Nanobody edits against a DUF6854 domain-containing protein

The target is a DUF6854 domain-containing protein from Reyranella.

Target sequence: MTVTVVTRWTTPDAAASTAIAKRSKALWMKNGALDVRLNQIFTGPDTGNWLFIVVFADMAAYAKSFSTVSGSPDLQALLAENAKVGAVMHERMLLVGADI

Starting nanobody, numbered sequentially along the chain: QVQLQESGGGLVQPGGSLRLSCAASGLTFSITVMGWFRQAPGKEREFVAMILWRIGRADYADSVKGRFTISRDNGKNTVYLQMDSLKPEDTAVYYCAAFYDYYTDSGNLGFQTSWGQGTQVTVSS

Modelled complex:
Amino acid sequence: MTVTVVTRWTTPDAAASTAIAKRSKALWMKNGALDVRLNQIFTGPDTGNWLFIVVFADMAAYAKSFSTVSGSPDLQALLAENAKVGAVMHERMLLVGADI
Amino acid sequence: QVQLQESGGGLVQPGGSLRLSCAASGLTFSITVMGWFRQAPGKEREFVAMILWRIGRADYADSVKGRFTISRDNGKNTVYLQMDSLKPEDTAVYYCAAFYDYYTDSGNLGFQTSWGQGTQVTVSS
Repeated sequence: MTVTVVTRWTTPDAAASTAIAKRSKALWMKNGALDVRLNQIFTGPDTGNWLFIVVFADMAAYAKSFSTVSGSPDLQALLAENAKVGAVMHERMLLVGADI
Repeated sequence: QVQLQESGGGLVQPGGSLRLSCAASGLTFSITVMGWFRQAPGKEREFVAMILWRIGRADYADSVKGRFTISRDNGKNTVYLQMDSLKPEDTAVYYCAAFYDYYTDSGNLGFQTSWGQGTQVTVSS
């Protein structure tokens, strides 16, 4: 069952933040992610917000990757860059796939 | 910042049991996951077990399924690892980990992993 982490962001500078997101994708893919996506919300109450989506094969893959990356200098640098742009992470969700 | 204190390690014979505890303290805003990792000499730190904090769903490495049980006490911010049917291959330093969210003064969401200092488990005849 896949495990997915979704973070919801706003940014005053989409071009700068999407460039940073591309580098963040590379970091997560190097560290066990199956896939990384960036989506902008086009309808609903959070229209205009961004979702950064990281997919893992299972809980074990998530636990190993997250524990390794969350404290890494590479991630901290990317988060600091995005904060300088003025981006704000509002919400983070862990999604566990249901069997259908 | 979350601080973690492990206890319960020791020396045990094959087939024996140990119970590890890990208490989280400090500025604990929102623990999402707690779990256990282990590292044997000359090997990478590897996943053992984790528990989703709010709902109590556990998951295990294949090598420990059926022998180890993770549980938690939300009121004490403490996670436990009951280790039964221990084998020499289980010999390692066991580390507690906590995954947690926090909000900065500006309302930005942060997240972090905290690690304990580790507790030695040795299984030998």

All structures and binding outcomes here are computed predictions, with no affinity measurements behind them.

Round 1. G110L replaces a CDR3 glycine that has no consistent target contact. The edit is predicted to be beneficial and is carried forward. Leu110 meets target Leu79, binder Phe111 gains target Trp28, and the backbone of binder Thr113 hydrogen-bonds to target Ser70, although binder Asn108 leaves target Val88. Added hydrophobic contact and a less flexible loop are plausible reasons.

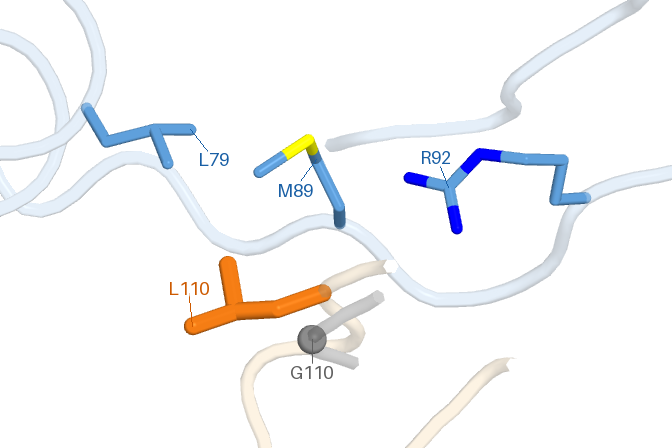
G110L with target Leu79, Met89 and Arg92, showing the old side chain in gray, the new one in orange and target residues in blue. Here and below, any dashes link polar atoms that lie close in one sampled model; a bond that most other predictions lack is treated as absent in the text.

Round 2. T32V+Y103R changes CDR1 Thr32, which has no lasting contact, and CDR3 Tyr103, which hydrogen-bonds to the backbone of target His90. The pair is computed to be favorable, and both edits are kept. Arg103 preserves the hydrogen bond, and Val32 grazes target Tyr62 and Leu94. These small differences neither explain the gain nor show which edit supplies it.

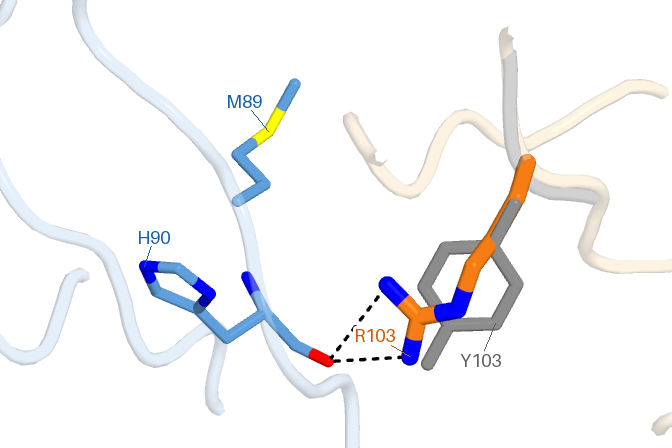
Y103R with target Met89 and His90.

Round 3. F99M+N108L alters two CDR3 residues: Phe99 lies against target helix residues Tyr62, Ala63, Phe66 and Ser67, and Asn108 hydrogen-bonds to the backbone of target Met89. Together they are expected to reduce affinity sharply and are discarded. Met99 keeps only Tyr62 and Phe66, Leu108 has no stable contact, and binder Arg103 and Leu109 lose their hydrogen bonds to the target's His90 and Met89. Either thinner helix coverage or a loosened hold on the strand could be responsible.

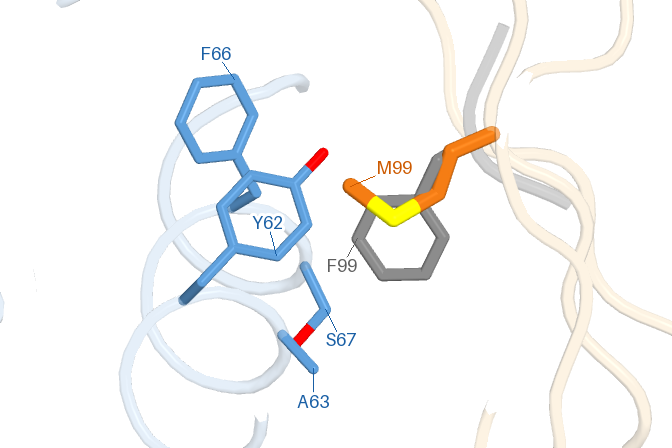
F99M with target Tyr62, Ala63, Phe66 and Ser67.

Round 4. V33Y+F111W enlarges CDR1 Val33, which brushes target Tyr62 and Leu94, and CDR3 Phe111, which nestles among target Trp28, Phe66, Ser70, Leu75 and Arg92. The combination is predicted to be strongly deleterious and is dropped. Tyr33 hydrogen-bonds to Tyr62, and Trp111 trades Trp28 for target Leu79 and Met89, but binder Met50, Leu52 and Phe99 each lose a helix contact. Extra bulk at either position may displace these neighbors.

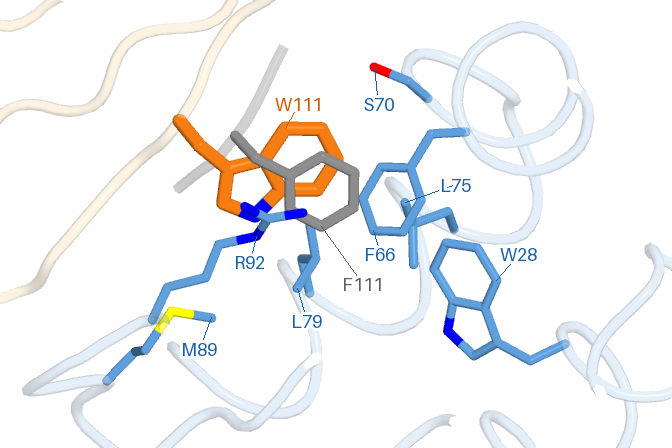
F111W with target Trp28, Phe66, Ser70, Leu75, Leu79, Met89 and Arg92.

Round 5. L109R+F111M removes the Phe111 ring from its largely hydrophobic pocket and replaces CDR3 Leu109, which pairs backbone to backbone with target Met89 and runs along His90, Glu91 and Arg92. The computed result is highly unfavorable, and neither edit is retained. The binder cannot be placed reliably, so new contacts are unknown. Disturbing two nearby anchors at once may be the cause.

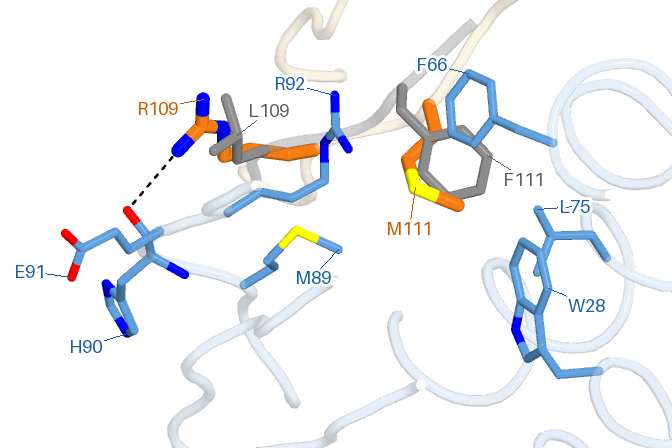
L109R+F111M with target Trp28, Phe66, Leu75 and Met89 through Arg92.

Round 6. Q112K adds a positive charge at a CDR3 position that skims target Ser70 and Gly71. It is predicted to be neutral, and the best design so far keeps Gln112. Lys112 only grazes Ser70, suggesting that this side chain contributes little.

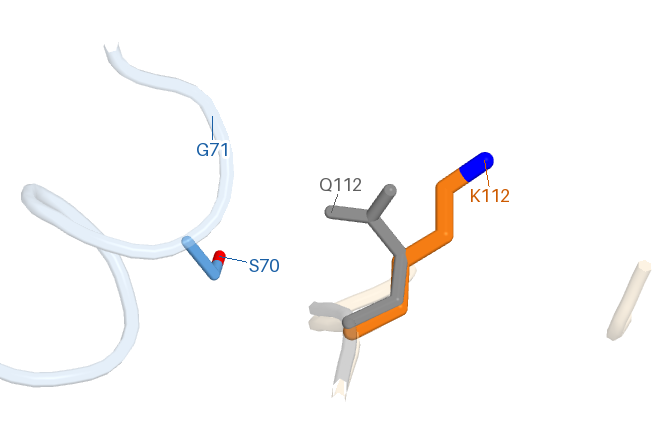
Q112K with target Ser70 and Gly71.

Round 7. G107I puts a branched side chain on a CDR3 glycine in faint contact with target Val88 and Met89. A large reduction in affinity is expected, so Gly107 stays. No dependable binding arrangement emerges. The loop may need glycine's backbone freedom to approach the target strand.

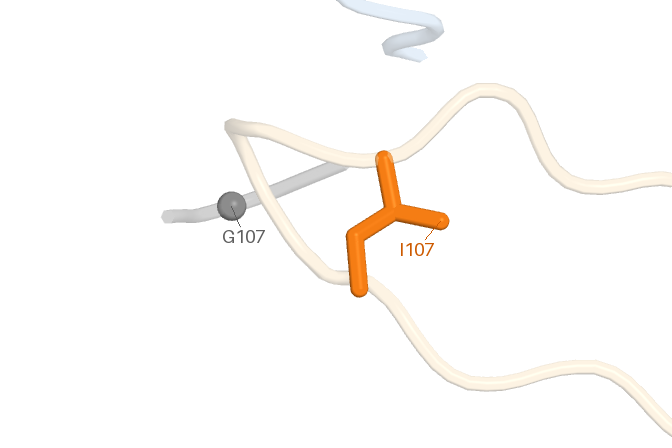
G107I, with the variant laid onto the earlier design's pose and no target residue close enough to be drawn.

Round 8. T113Y replaces CDR3 Thr113, which touches target Ser67 and hydrogen-bonds through its backbone to target Ser70. The edit is computed to be very unfavorable and is set aside. Tyr113 hydrogen-bonds to the Ser67 backbone, but the Ser70 bond disappears. Binder Phe111 also loses target Trp28, and binder Leu109 loses its backbone hydrogen bond to target Arg92. The larger ring probably shifts the loop.

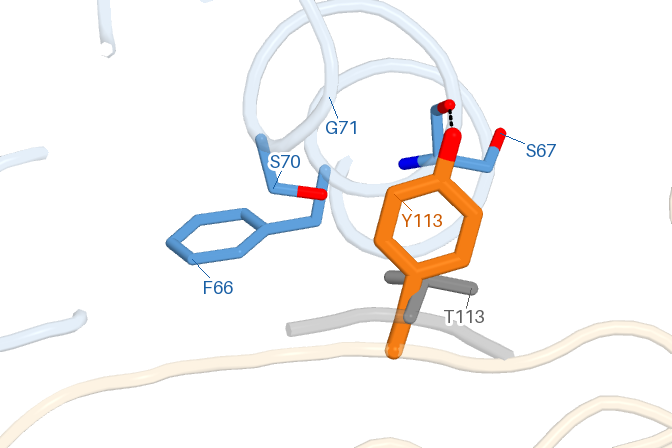
T113Y with target Phe66, Ser67, Ser70 and Gly71.

Round 9. F99S exchanges the CDR3 ring covering target Tyr62, Ala63, Phe66 and Ser67 for a small polar group. This is predicted to be severely deleterious and is not adopted. Ser99 reaches only Phe66, while binder Phe111 slips away from target Trp28 and Ser70. Serine likely leaves a gap against the helix, showing how much the ring contributes without a second edit to confuse the comparison.

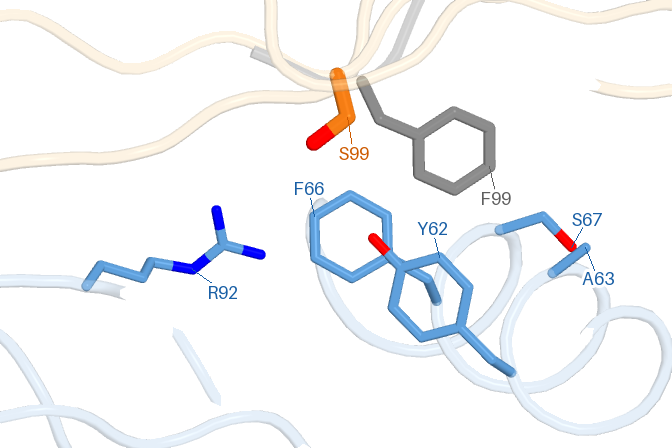
F99S with target Tyr62, Ala63, Phe66, Ser67 and Arg92.

Round 10. L52V shortens a CDR2 residue resting against target Met59. Affinity is expected to stay about the same, and Leu52 remains. Val52 makes only light contact with target Met59 and Leu94, but binder framework residue Phe47 now reaches that methionine, perhaps compensating.

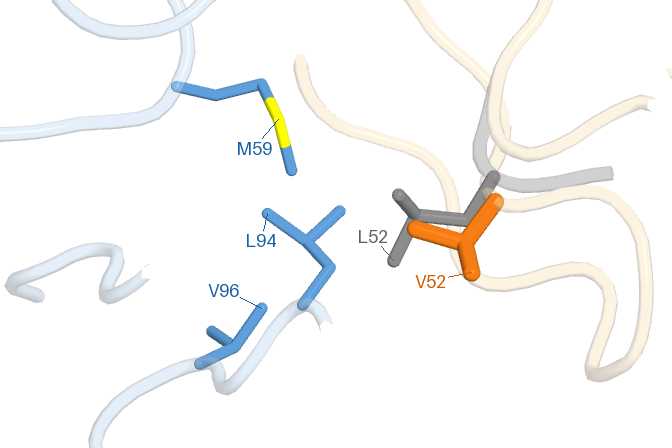
L52V with target Met59, Leu94 and Val96.

Round 11. F99W places a larger aromatic where CDR3 Phe99 meets target Tyr62, Ala63, Phe66 and Ser67. The prediction is neutral, leaving the best design so far unchanged. Trp99 contacts Tyr62 and Ala63 and hydrogen-bonds to the Ala63 backbone, while binder Phe37 loses Ala63. Alongside the serine and methionine variants, this suggests that a broad aromatic face suits the helix.

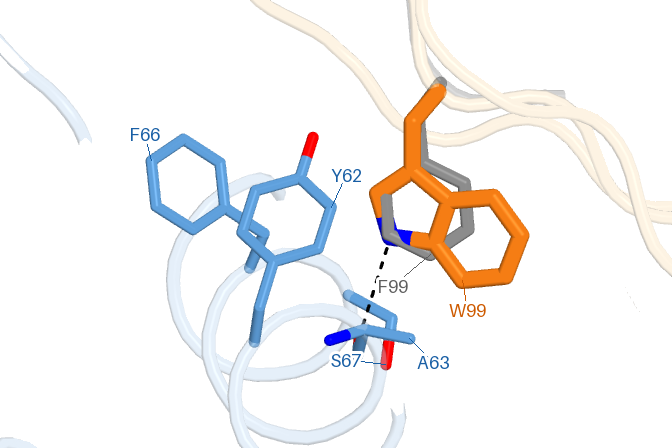
F99W with target Tyr62, Ala63, Phe66 and Ser67.

Round 12. V32Y enlarges the CDR1 residue lying just within reach of target Tyr62 and Leu94. It is computed to be strongly unfavorable, and Val32 is retained. Tyr32 hydrogen-bonds to target Arg92, while the backbone bond from binder Leu109 to that arginine is lost. The tyrosine may draw Arg92 away from CDR3.

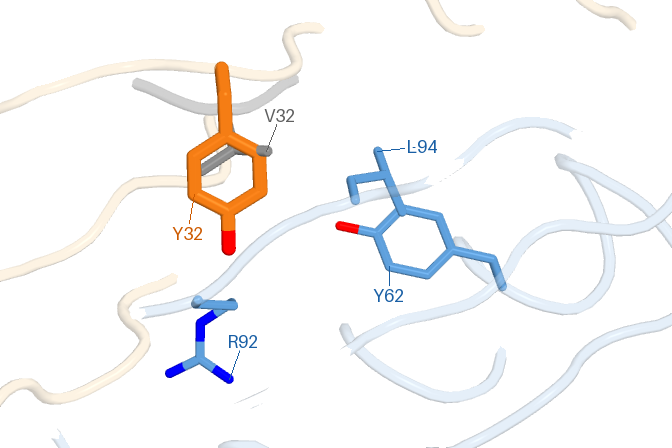
V32Y with target Tyr62, Arg92 and Leu94.

Round 13. L109R, now alone, replaces the CDR3 leucine lying along target Met89 through Arg92. The edit is expected to reduce affinity and is not kept. Arg109 preserves backbone pairing with Met89 but loses the His90 contact and the hydrogen bond to Arg92, and binder Phe111 leaves target Trp28. A positive charge may sit poorly near Arg92. The predicted loss is smaller than in round 5, implying that F111M added to it there.

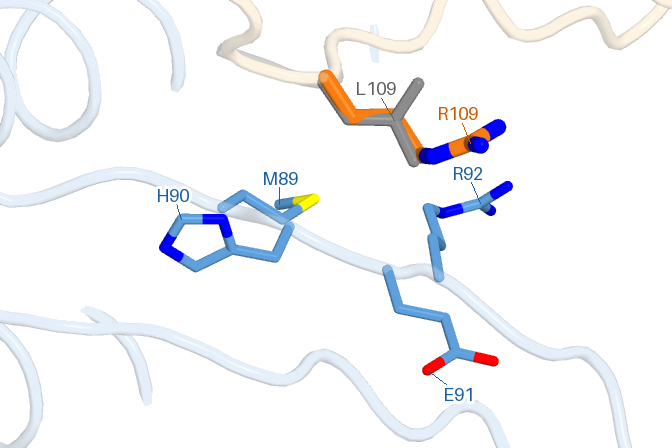
L109R with target Met89, His90, Glu91 and Arg92.

Round 14. F111N substitutes a short amide for the CDR3 ring enclosed by target Trp28, Phe66, Ser70, Leu75 and Arg92. The change is predicted to be highly deleterious and is discarded. Asn111 keeps only Phe66 and Arg92, and binder Leu109 and Thr113 also lose contacts. Asparagine is probably too small and polar for this pocket; since the tryptophan and methionine variants also fared poorly, albeit with other edits, phenylalanine may be a particularly close fit.

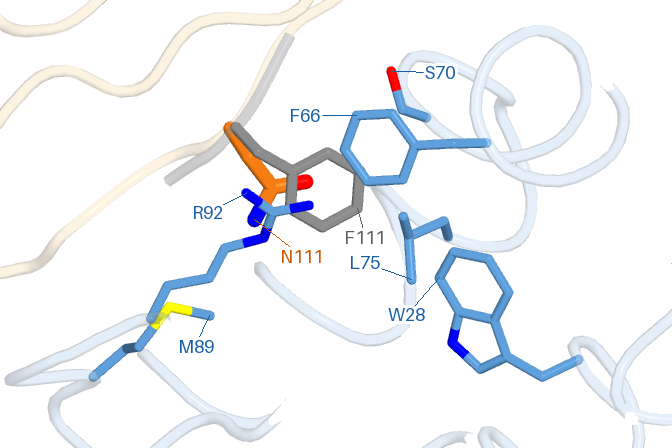
F111N with target Trp28, Phe66, Ser70, Leu75, Met89 and Arg92.

Round 15. L52H+D59L changes binder Leu52 and Asp59, both in CDR2 and both touching target Met59. The pair is computed to be very unfavorable and is dropped. His52 has no persistent contact, and binder Leu59 meets target Val96 instead. Binder Glu44 gains a salt bridge to target Lys64, but binder Met50 and Phe99 lose helix contacts. The nanobody may tilt as CDR2 releases the methionine, though neither edit is isolated.

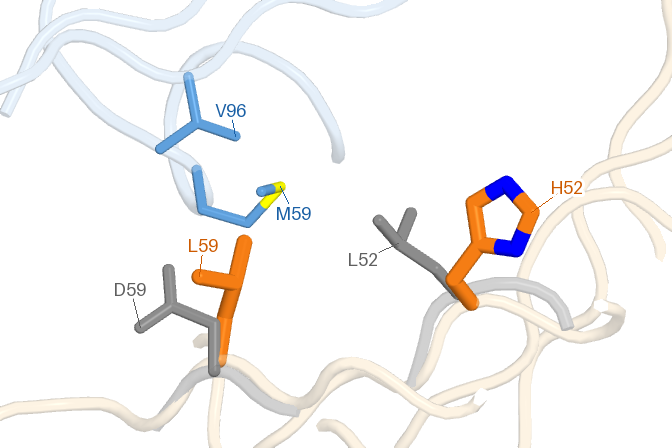
L52H+D59L with target Met59 and Val96, the old binder laid onto the new pose.

Round 16. V33A trims the CDR1 valine in marginal contact with target Tyr62 and Leu94. It is expected to enhance affinity and is carried forward. Ala33 has no consistent contact itself, but binder Leu52 gains Leu94, while binder Phe99 gives up Tyr62. Less bulk may let the neighboring loops settle, consistent with the poor outcome of the pair containing V33Y.

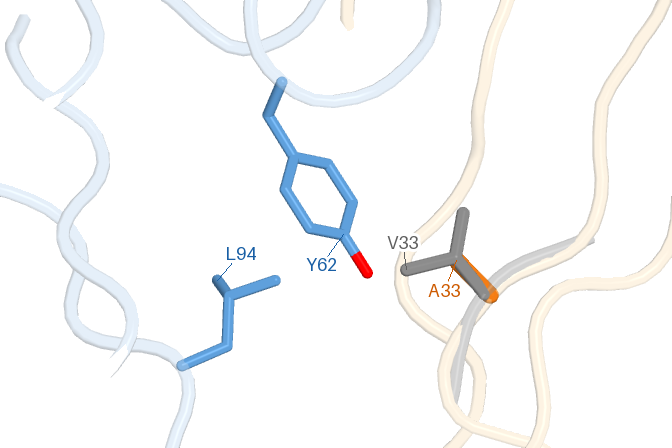
V33A with target Tyr62 and Leu94.

The best design overall carries T32V+V33A+Y103R+G110L. It has a confidently modelled interface and is predicted to be much more favorable than the start.

Final sequence: QVQLQESGGGLVQPGGSLRLSCAASGLTFSIVAMGWFRQAPGKEREFVAMILWRIGRADYADSVKGRFTISRDNGKNTVYLQMDSLKPEDTAVYYCAAFYDYRTDSGNLLFQTSWGQGTQVTVSS

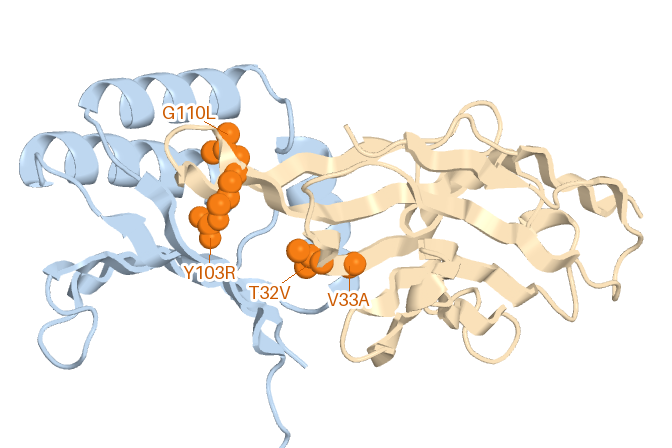
The final complex, with the target in pale blue, the binder in pale orange and side chains that differ from the start as orange spheres.

Against this target, the predictions favor a binder that covers the helix from Met59 to Ser67 while hydrogen-bonding along the strand from Met89 to Arg92. The helix calls for a large aromatic at binder position 99, and the pocket around target Trp28, Phe66 and Leu75 favors phenylalanine at 111. Along the strand, leucine is preferred to arginine at binder position 109. Binder Arg103 and Asn108 bond to the target backbone, and binder Asp101 forms a salt bridge with target Arg92, an interaction no edit tests. Binder Phe37, Phe47, Met50 and Trp115 add hydrophobic cover over the helix, with leucine or valine acceptable at 52 beside target Met59.

Around these binder anchors, the predictions favor leucine over glycine at 110, glycine at 107, and compact side chains at 32, 33 and 113. They disfavor small polar replacements at 99 and 111, and added bulk that gains a hydrogen bond while disturbing established contacts.